The target is the TfoX N-terminal domain-containing protein from Bacteria.

Target sequence: MAKVQSEVSADKLALFDKLVATFPEVQLKGATVPYTSLNGHMFSYLSKTGTLALRLPEGVRESFLKKYKARLCEQYGVVQKEYVEVPDALLRNTSALSKYFALSLAHVGALKPKSASKNESGDTHATSNAQAMPRGQR

Starting binder: QKKKIEELLKRFEAEAKEIVNSDDANLDEFEIKAFIFQEQFERYSSSGSSSASVDKRRFKRRYRKARRAFLKKKKKKQ

Structure prediction before any mutation:
């Protein structure tokens, strides 16, 4: 329970980075707690205990849990009903895992974009985003 | 159902205060925690009703307040 900041081994971080690198449009975010998101929807992150959490659509999620005898992620006393824990053996198999990562990415890409201020961007003012005409970013 | 929403809001506020008060916390941890609670919050909110819209705005307000407090603390450390 009392996990300090990322004690995640460099090994786990390198594997997550390798996975994300196979998807050029996906940016690995977070300086100390790595995660990915699309249009304001998080879909993967490396937990403080070194476990990759991956958001999956319902049918795929159920199959994943059975096939890998995996569990749903639990953080801060909250069971994340859409996220599976990726077993270490699968994390080390980038080719196999990338298929699930693609399904996760497609899943959140079909959701209504949030683009809400909770993004990690902490970006400057929305003025430079004039292309999108971001009236509500202030 | 309403009781669950109130519990989630209270729990998020407590977790956010804990992060703001921690010397080791960072923005990344706050953002992930916020994602987790927002997703949970949305599952318990009724969709297609005016109360769901109000509940969503309540969470957003809590999130923005907590984020601002965290960034303010981060600025002081800089």
């Amino acid at each position: 329970m009392a996990k300090v900041q990322s004690e995640v081994s460099a090994d786990k971080l390198a594997l997550f980075d390798k996975l994300v690198a196979t998807f050029p449009e996906v940016q690995l975010k977070g300086a100390t707690v790595p995660y990915t998101s699309l249009n304001g929807h998080m879909f993967s992150y490396l937990s403080k205990t070194g476990t990759l959490a991956l958001r999956l659509p319902e049918g795929v999620r159920e199959s994943f849990l059975k096939k890998y005898k995996a569990r749903l992620c639990e953080q801060y006393g909250v069971v994340q009903k859409e996220y599976v824990e990726v077993p270490d053996a699968l994390l080390r198999n980038t080719s196999a895992l990338s298929k699930y990562f693609a399904l996760s990415l497609a899943h959140v890409g079909a959701l209504k974009p949030k683009s809400a201020s909770k993004n990690e961007s902490g970006d400057t003012h929305a003025t430079s985003n004039a292309q999108a005409m971001p009236r509500g970013q202030r | 159902q309403k009781k669950k929403i109130e519990e989630l809001l209270k729990r998020f506020e407590a977790e956010a205060k804990e992060i703001v008060n921690s010397d080791d916390a960072n923005l990344d941890e706050f953002e992930i925690k916020a994602f987790i609670f927002q997703e949970q919050f949305e599952r318990y909110s009724s969709s297609g009703s005016s109360s769901a819209s109000v509940d969503k705005r309540r969470f957003k307000r809590r999130y923005r307040k907590a984020r601002r407090a965290f960034l303010k603390k981060k600025k002081k450390k800089q």

Everything below is computed, the shapes of the complexes as well as the gains and losses in binding; none of it has been measured.

The first candidate carries the mutation Y63T, and it ranks about level with the starting design, which remains the incumbent. Position 63 lies on the binder's third helix, where Tyr63 makes no lasting contact with the target. Thr63 makes none either. The binder does settle in a slightly different pose, but swapping a large aromatic side chain for a small polar one matters little here, probably because neither side chain takes part in the interface.

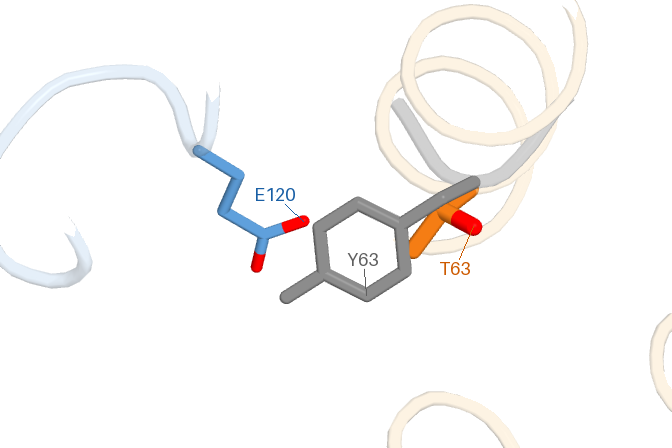
Close-up of Y63T, with the old side chain in gray, the new one in orange and the target's Glu120 in blue. Only one of the repeated predictions is pictured each time, with dashes for its possible hydrogen bonds; the text goes by what most predictions agree on, which may be fewer bonds.

Q38S, on the second helix, is the next mutation, and it ranks worse than the starting design, which stays in place. Gln38 has only a marginal contact with the target's Lys114. With Ser38, the model no longer finds an arrangement of the complex that it trusts, so there are no new contacts to compare. Serine is shorter and has less reach than glutamine, which may play a part, but so slight a contact does not really explain the loss.

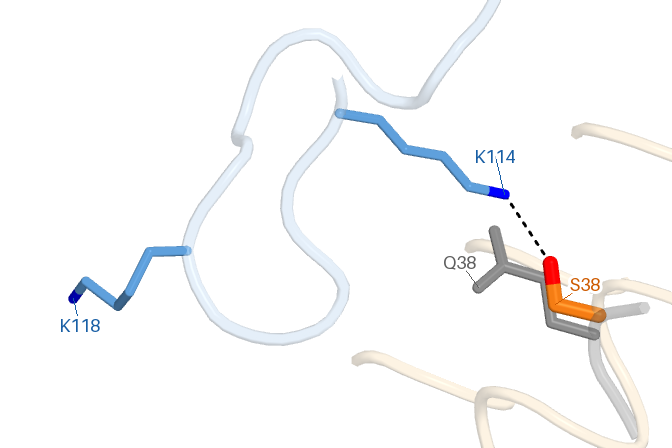
Close-up of Q38S, with Lys114 and Lys118 of the target.

The next candidate, R43Y, also changes the second helix. It ranks better and becomes the incumbent, so Tyr43 is carried forward. Arg43 forms a salt bridge with the target's Glu82, but it also sits close to Lys81, which has the same positive charge. Tyr43 gives up the salt bridge and rests against both Lys81 and Glu82. The pose shifts, and the binder's Gln40 gains contacts with Gln80 and Lys81 of the target. A likely reason for the improvement is that an uncharged aromatic side chain can lie against this mixed pair without being repelled by the lysine.

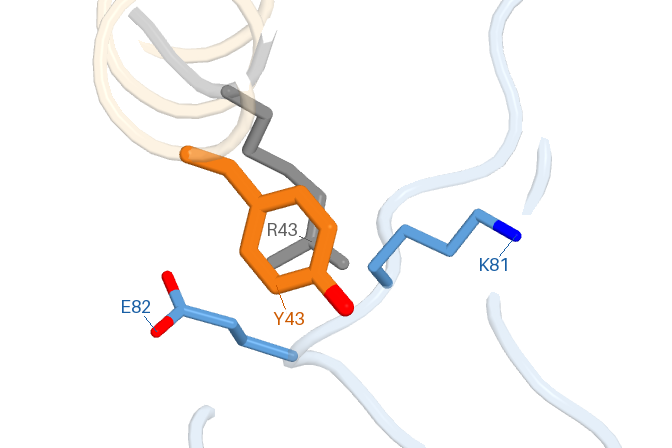
Close-up of R43Y, with Lys81 and Glu82 of the target.

Two mutations come together in the next candidate: E39I on the second helix and L71Y on the third. The modelled interface deteriorates badly, and the incumbent keeps its place. Glu39 has a salt bridge with the target's Arg55, a hydrogen bond to Tyr83 and further contact against that tyrosine. Leu71 has no lasting contact with the target. The model finds no reliable pose for the pair. Isoleucine can neither pair with Arg55 nor hydrogen-bond through its side chain, which probably hurts, though the test does not separate E39I from L71Y.

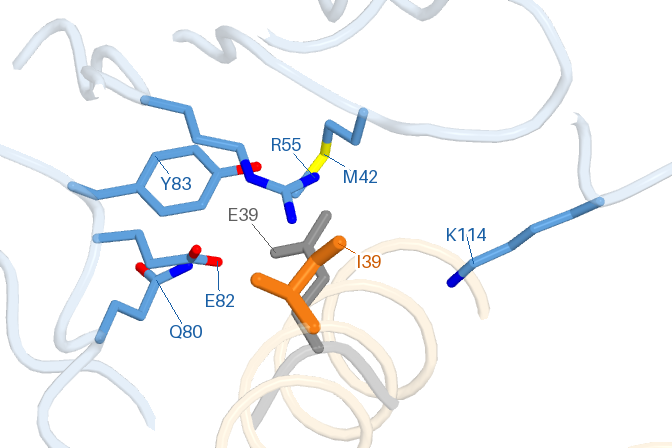
Close-up of E39I laid onto the earlier pose, with Met42, Arg55, Gln80, Glu82, Tyr83 and Lys114 of the target.

K60N, on the third helix, comes out about even with the incumbent, which is kept. Lys60 has only a fleeting contact with the target's Glu120, and Asn60 has no steady one. The pose moves a little, and the binder's Asp28 loses a hydrogen bond to the side chain of Thr32. Asparagine has no charge to offer Glu120, but the lysine seems to have been making little use of its own.

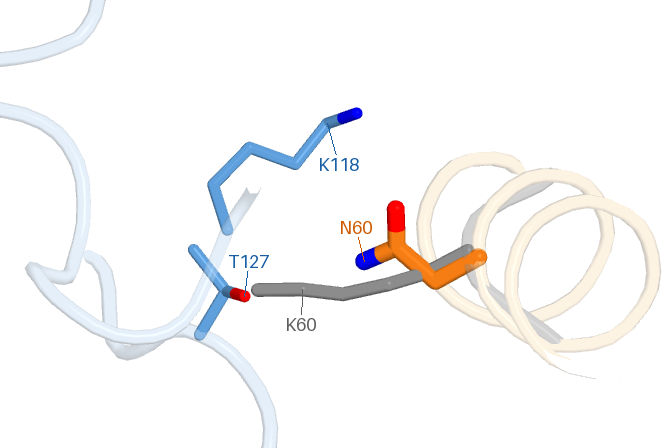
Close-up of K60N, with Lys118 and Thr127 of the target.

On the first helix, L8M swaps one hydrophobic side chain for another. This candidate is far less likely to bind, by the model, and Leu8 stays in the incumbent. Leu8 lies against the target's Val78, a small hydrophobic contact. With Met8 the predicted complex loses its dependable pose. Methionine is also hydrophobic but longer and more flexible, so it may fill the same space less well; even so, one contact with Val78 does not account for so large a drop.

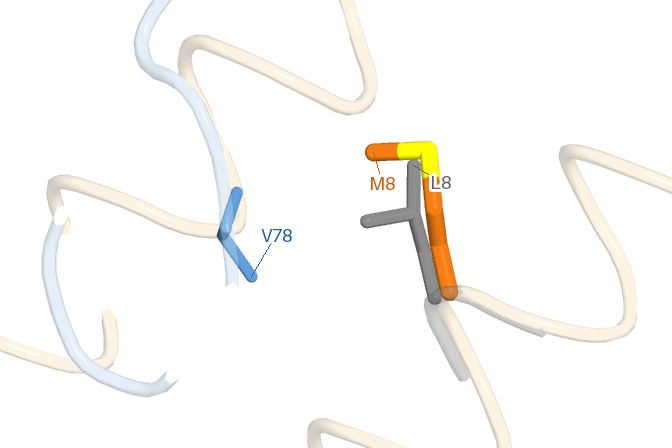
Close-up of L8M laid onto the earlier pose, with Val78 of the target.

The next candidate pairs E29D with E39R, both on the second helix. It ranks far worse, and the incumbent is unchanged. Glu29 forms a salt bridge with the target's Lys48, while Glu39 pairs with Arg55 and hydrogen-bonds to Tyr83. No trustworthy pose comes back for the double mutant. Asp29 keeps its negative charge on a shorter side chain, whereas Arg39 would set a positive charge facing the positive Arg55. That repulsion is the more obvious suspect, but the two mutations were not tested apart.

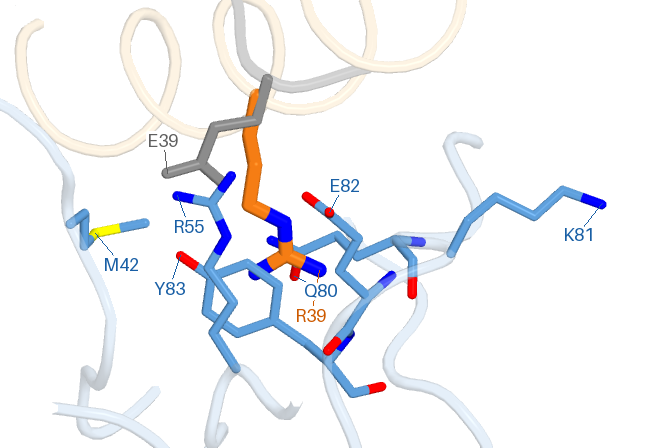
Close-up of E39R laid onto the earlier pose, with Met42, Arg55, Gln80, Lys81, Glu82 and Tyr83 of the target.

Three mutations are combined next: R11A on the first helix, and I32F and F37D on the second. Together they are expected to reduce affinity sharply, and none is kept. Arg11 only grazes the target's Tyr76, Gly77 and Val78. Ile32 sits against Val33 and Tyr35, and Phe37 against Tyr76 and Val78. The model cannot place the triple mutant with any confidence. Asp37 would bring a negative charge to a spot where a hydrophobic ring meets Tyr76 and Val78, a plausible source of trouble, but the blame cannot be divided among the three.

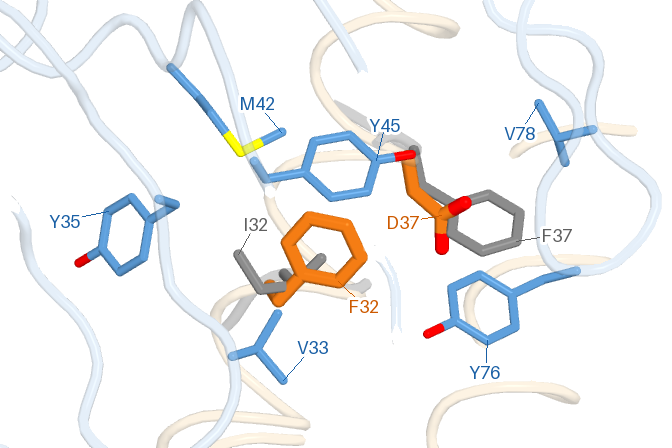
Close-up of I32F and F37D laid onto the earlier pose, with Val33, Tyr35, Met42, Tyr45, Tyr76 and Val78 of the target.

F35H, in the middle of the second helix, makes no real difference to the ranking, and the incumbent keeps Phe35. The phenylalanine touches the target's Tyr35 and Met42; His35 keeps only the contact with Met42. As the pose shifts, the binder's Arg11 gains contact with Gly77 and Asp28 with Thr32, while Gln40 loses its contact with Lys81. Histidine is aromatic but smaller and more polar than phenylalanine, and the small gains and losses around it seem to cancel out.

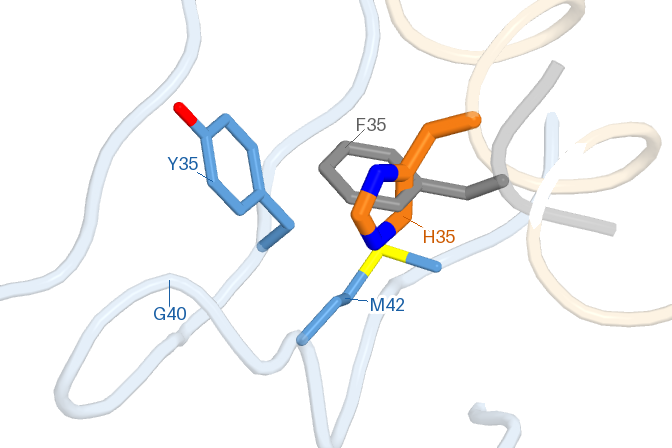
Close-up of F35H, with Tyr35, Gly40 and Met42 of the target.

Another triple follows: Q40R on the second helix, with L71I and K75L on the third. It ranks worse than the incumbent, which is retained. Gln40 is a busy residue. It touches the target's Val78, Gln80 and Lys81, and its side chain hydrogen-bonds to the backbone of Val79 and Lys81. Leu71 and Lys75 have no steady contact with the target. The predicted pose is no longer reliable. Arg40 would carry a positive charge beside Lys81, which may well count against it, although the other two mutations cannot be ruled out.

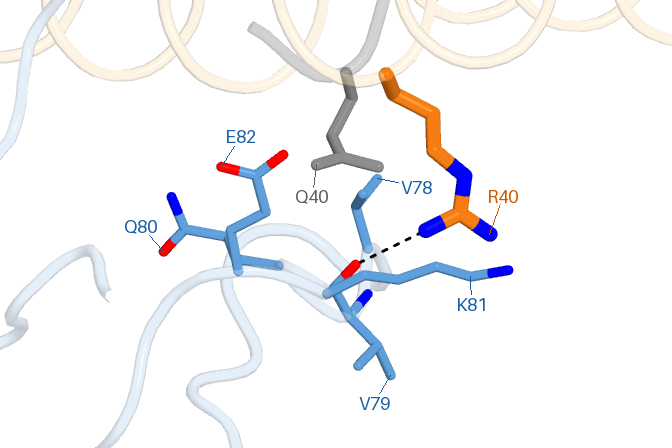
Close-up of Q40R, with Val78, Val79, Gln80, Lys81 and Glu82 of the target.

I32V returns to position 32, this time with a smaller side chain and no other change. The modelled interface improves, and Val32 joins Tyr43 in the new incumbent. In the previous incumbent, Ile32 rests against the target's Val33 and Tyr35. Val32 touches both of those and Met42 and Tyr45 as well. The pose shifts, and nearby contacts are rearranged: Arg11 meets Gly77, and Asp28 gains contact with Thr32 and a hydrogen bond to the backbone of Val33 but loses its contact with Ala31. The slimmer valine probably lets the binder settle more closely against this hydrophobic patch.

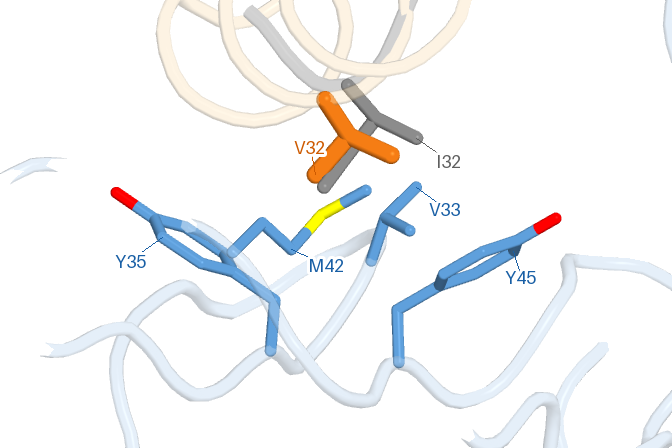
Close-up of I32V, with Val33, Tyr35, Met42 and Tyr45 of the target.

The next candidate combines F12R on the first helix with K56Y on the third. It ranks far worse, and the incumbent stands. Neither Phe12 nor Lys56 has a steady contact with the target, yet the model loses its reliable pose. Interface contacts therefore do not explain the result. One possibility is that Phe12 helps hold the binder's own helices together, a role that a charged arginine would fill poorly, but the pair was not split.

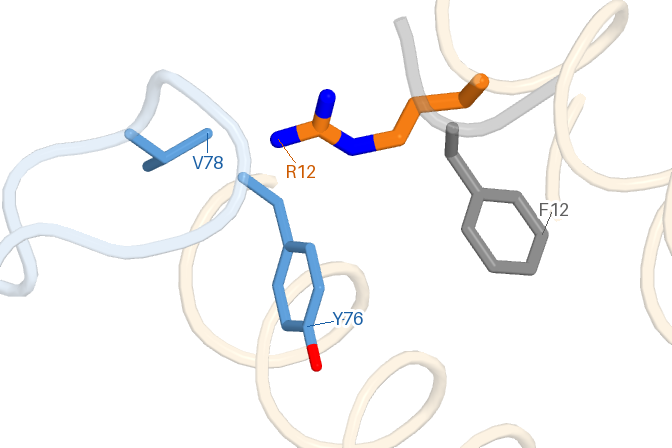
Close-up of F12R, with Tyr76 and Val78 of the target.

Three changes arrive together in the next candidate: S22D in a loop, K33A on the second helix and F59M on the third. This one is more likely to bind, by the model, so all three are carried forward. Only position 33 meets the target. Lys33 lies against Tyr76, and the much smaller Ala33 still does. Positions 22 and 59 have no steady target contact before or after. Alanine may keep the useful contact without a long charged chain at the interface, but the gain belongs to the set, and no single mutation can claim it.

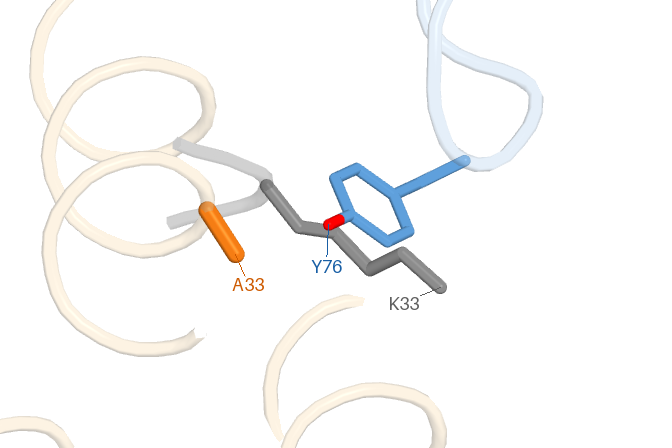
Close-up of K33A, with Tyr76 of the target.

E15N, on the first helix, is tested with E39D, on the second. The pair ranks worse, and both glutamates stay in the incumbent. Asn15 keeps the contact that Glu15 has with the target's Tyr76. Asp39 keeps the salt bridge with Arg55 and the hydrogen bond to Tyr83, but it no longer lies against that tyrosine. The pose shifts, and Tyr43 gains contact with Glu82. Aspartate has the same charge as glutamate on a shorter side chain, which fits the lost contact, though E15N may share in the decline.

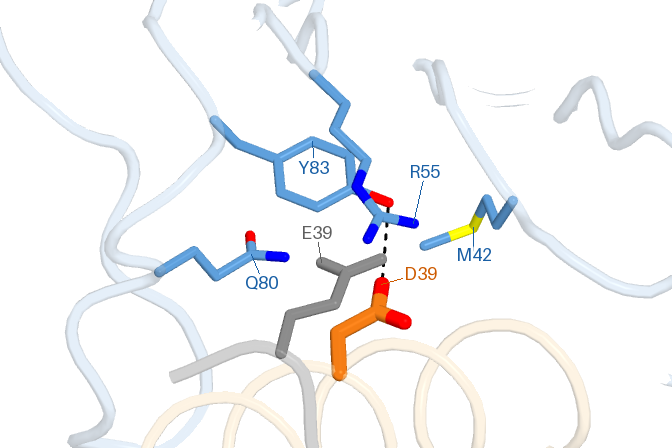
Close-up of E39D, with Met42, Arg55, Gln80 and Tyr83 of the target.

F35Y on the second helix is paired with Y63I on the third. The pair is expected to enhance affinity, and both mutations enter the incumbent. The binder's Tyr35 keeps the contacts Phe35 had with the target's own Tyr35 and with Met42. Ile63, like the tyrosine before it, has no steady target contact. Elsewhere, the binder's Ile19 gains contact with Tyr76. Tyrosine keeps the aromatic ring and adds a hydroxyl, which may suit a site with both polar and hydrophobic neighbors, but the contacts do not show which mutation brings the gain.

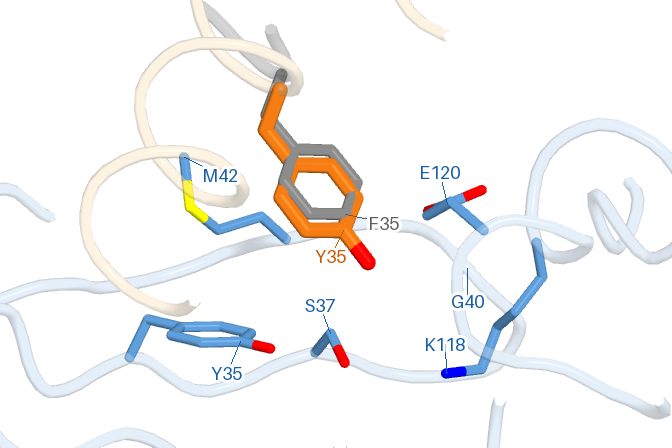
Close-up of F35Y, with Tyr35, Ser37, Gly40, Met42, Lys118 and Glu120 of the target.

S47K puts a lysine in a binder loop, and its ranking is practically the same as the incumbent's, which does not change. Neither Ser47 nor Lys47 has a steady contact with the target. The new positive charge appears to sit too far from the interface to matter.

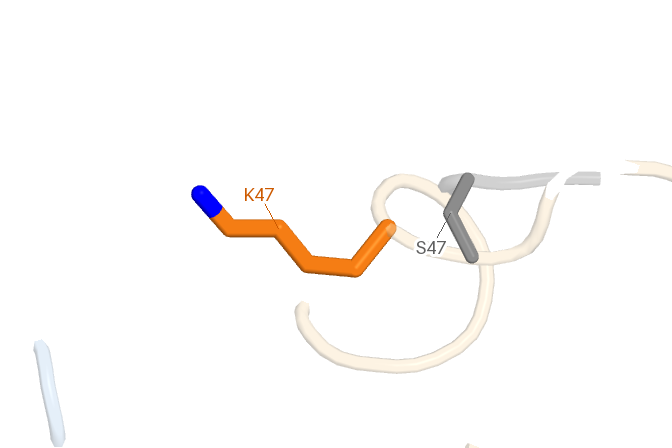
Close-up of S47K, where no target residue is close enough to be drawn.

The next candidate joins E39R on the second helix with K60A on the third. It ranks far worse, and the incumbent holds. Glu39 still has its salt bridge with Arg55 and its hydrogen bond to Tyr83, while Lys60 has no steady target contact. Once more the model offers no pose it trusts. Arginine at 39 would again face the like charge of Arg55, which probably weighs more than the loss of an idle lysine, though the two changes were made together.

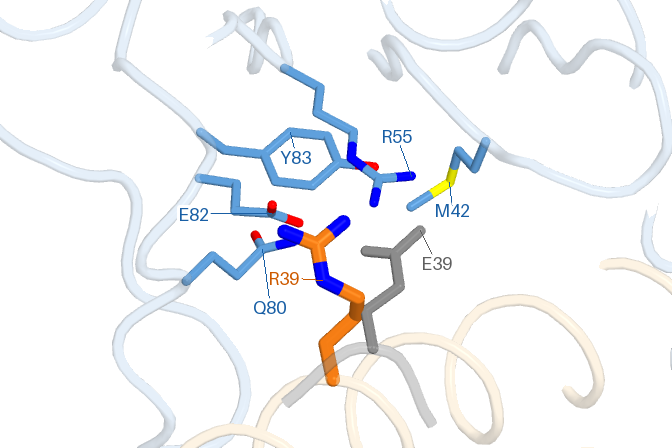
Close-up of E39R laid onto the earlier pose, with Met42, Arg55, Gln80, Glu82 and Tyr83 of the target.

The overall best is therefore the candidate that brought in F35Y and Y63I. It also carries R43Y, I32V, S22D, K33A and F59M, and it ranks far better than the starting design, with a confidently predicted interface.

Final binder: QKKKIEELLKRFEAEAKEIVNDDDANLDEFEVAAYIFQEQFEYYSSSGSSSASVDKRRMKRRIRKARRAFLKKKKKKQ

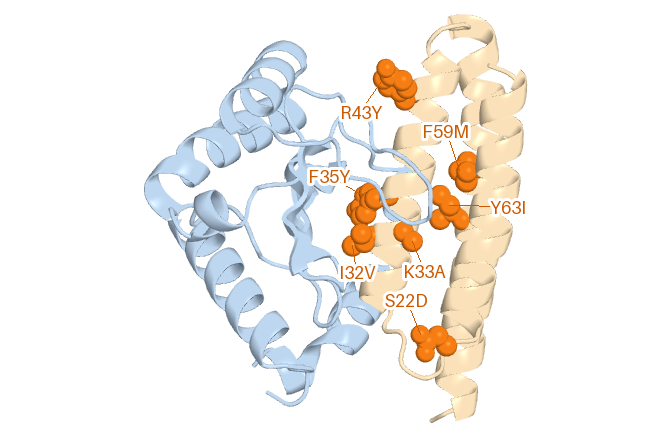
The whole final complex, with the target in pale blue, the binder in pale orange and the side chains that differ from the start shown as orange spheres.

What this target wants, as far as the predictions go, is a binder whose second helix carries most of the interface. At position 32 they favor a compact hydrophobic side chain: valine beats isoleucine in a clean test, while phenylalanine appears only in a triple mutant that fails badly. Position 35, facing the target's Tyr35 and Met42, accepts aromatic side chains. Phenylalanine and histidine rank alike, and tyrosine is part of a better pair.

Position 39 calls for glutamate, which meets both Arg55 and Tyr83. Isoleucine, arginine and aspartate all appear in candidates that lose ground, always with a partner mutation, so the case is strong but not isolated. Near Lys81, the advice is to avoid extra positive charge. Replacing arginine with tyrosine at 43 helps by itself, and glutamine at 40, with its hydrogen bonds to the target's backbone, looks worth keeping. At 33, a small alanine is enough to touch Tyr76, though its benefit was never separated from that of its companions.

On the first helix, Leu8 against Val78 is best left alone, since even methionine is predicted to cost a great deal. Phe37, against Tyr76 and Val78, is probably best kept hydrophobic. Other contacts in the final model were never tested by themselves: Asp28 with the loop around Thr32, Glu29 with Lys48, Glu42 with Lys114, and Arg67 with Glu120. They suggest acidic side chains opposite the target's lysines and a basic one opposite its glutamate.

Away from the interface, positions 47, 60 and 63 tolerate single changes with little effect. Distance from the target is no guarantee of safety, however: the pair at 12 and 56 touches nothing on the target, and it still ranks far worse.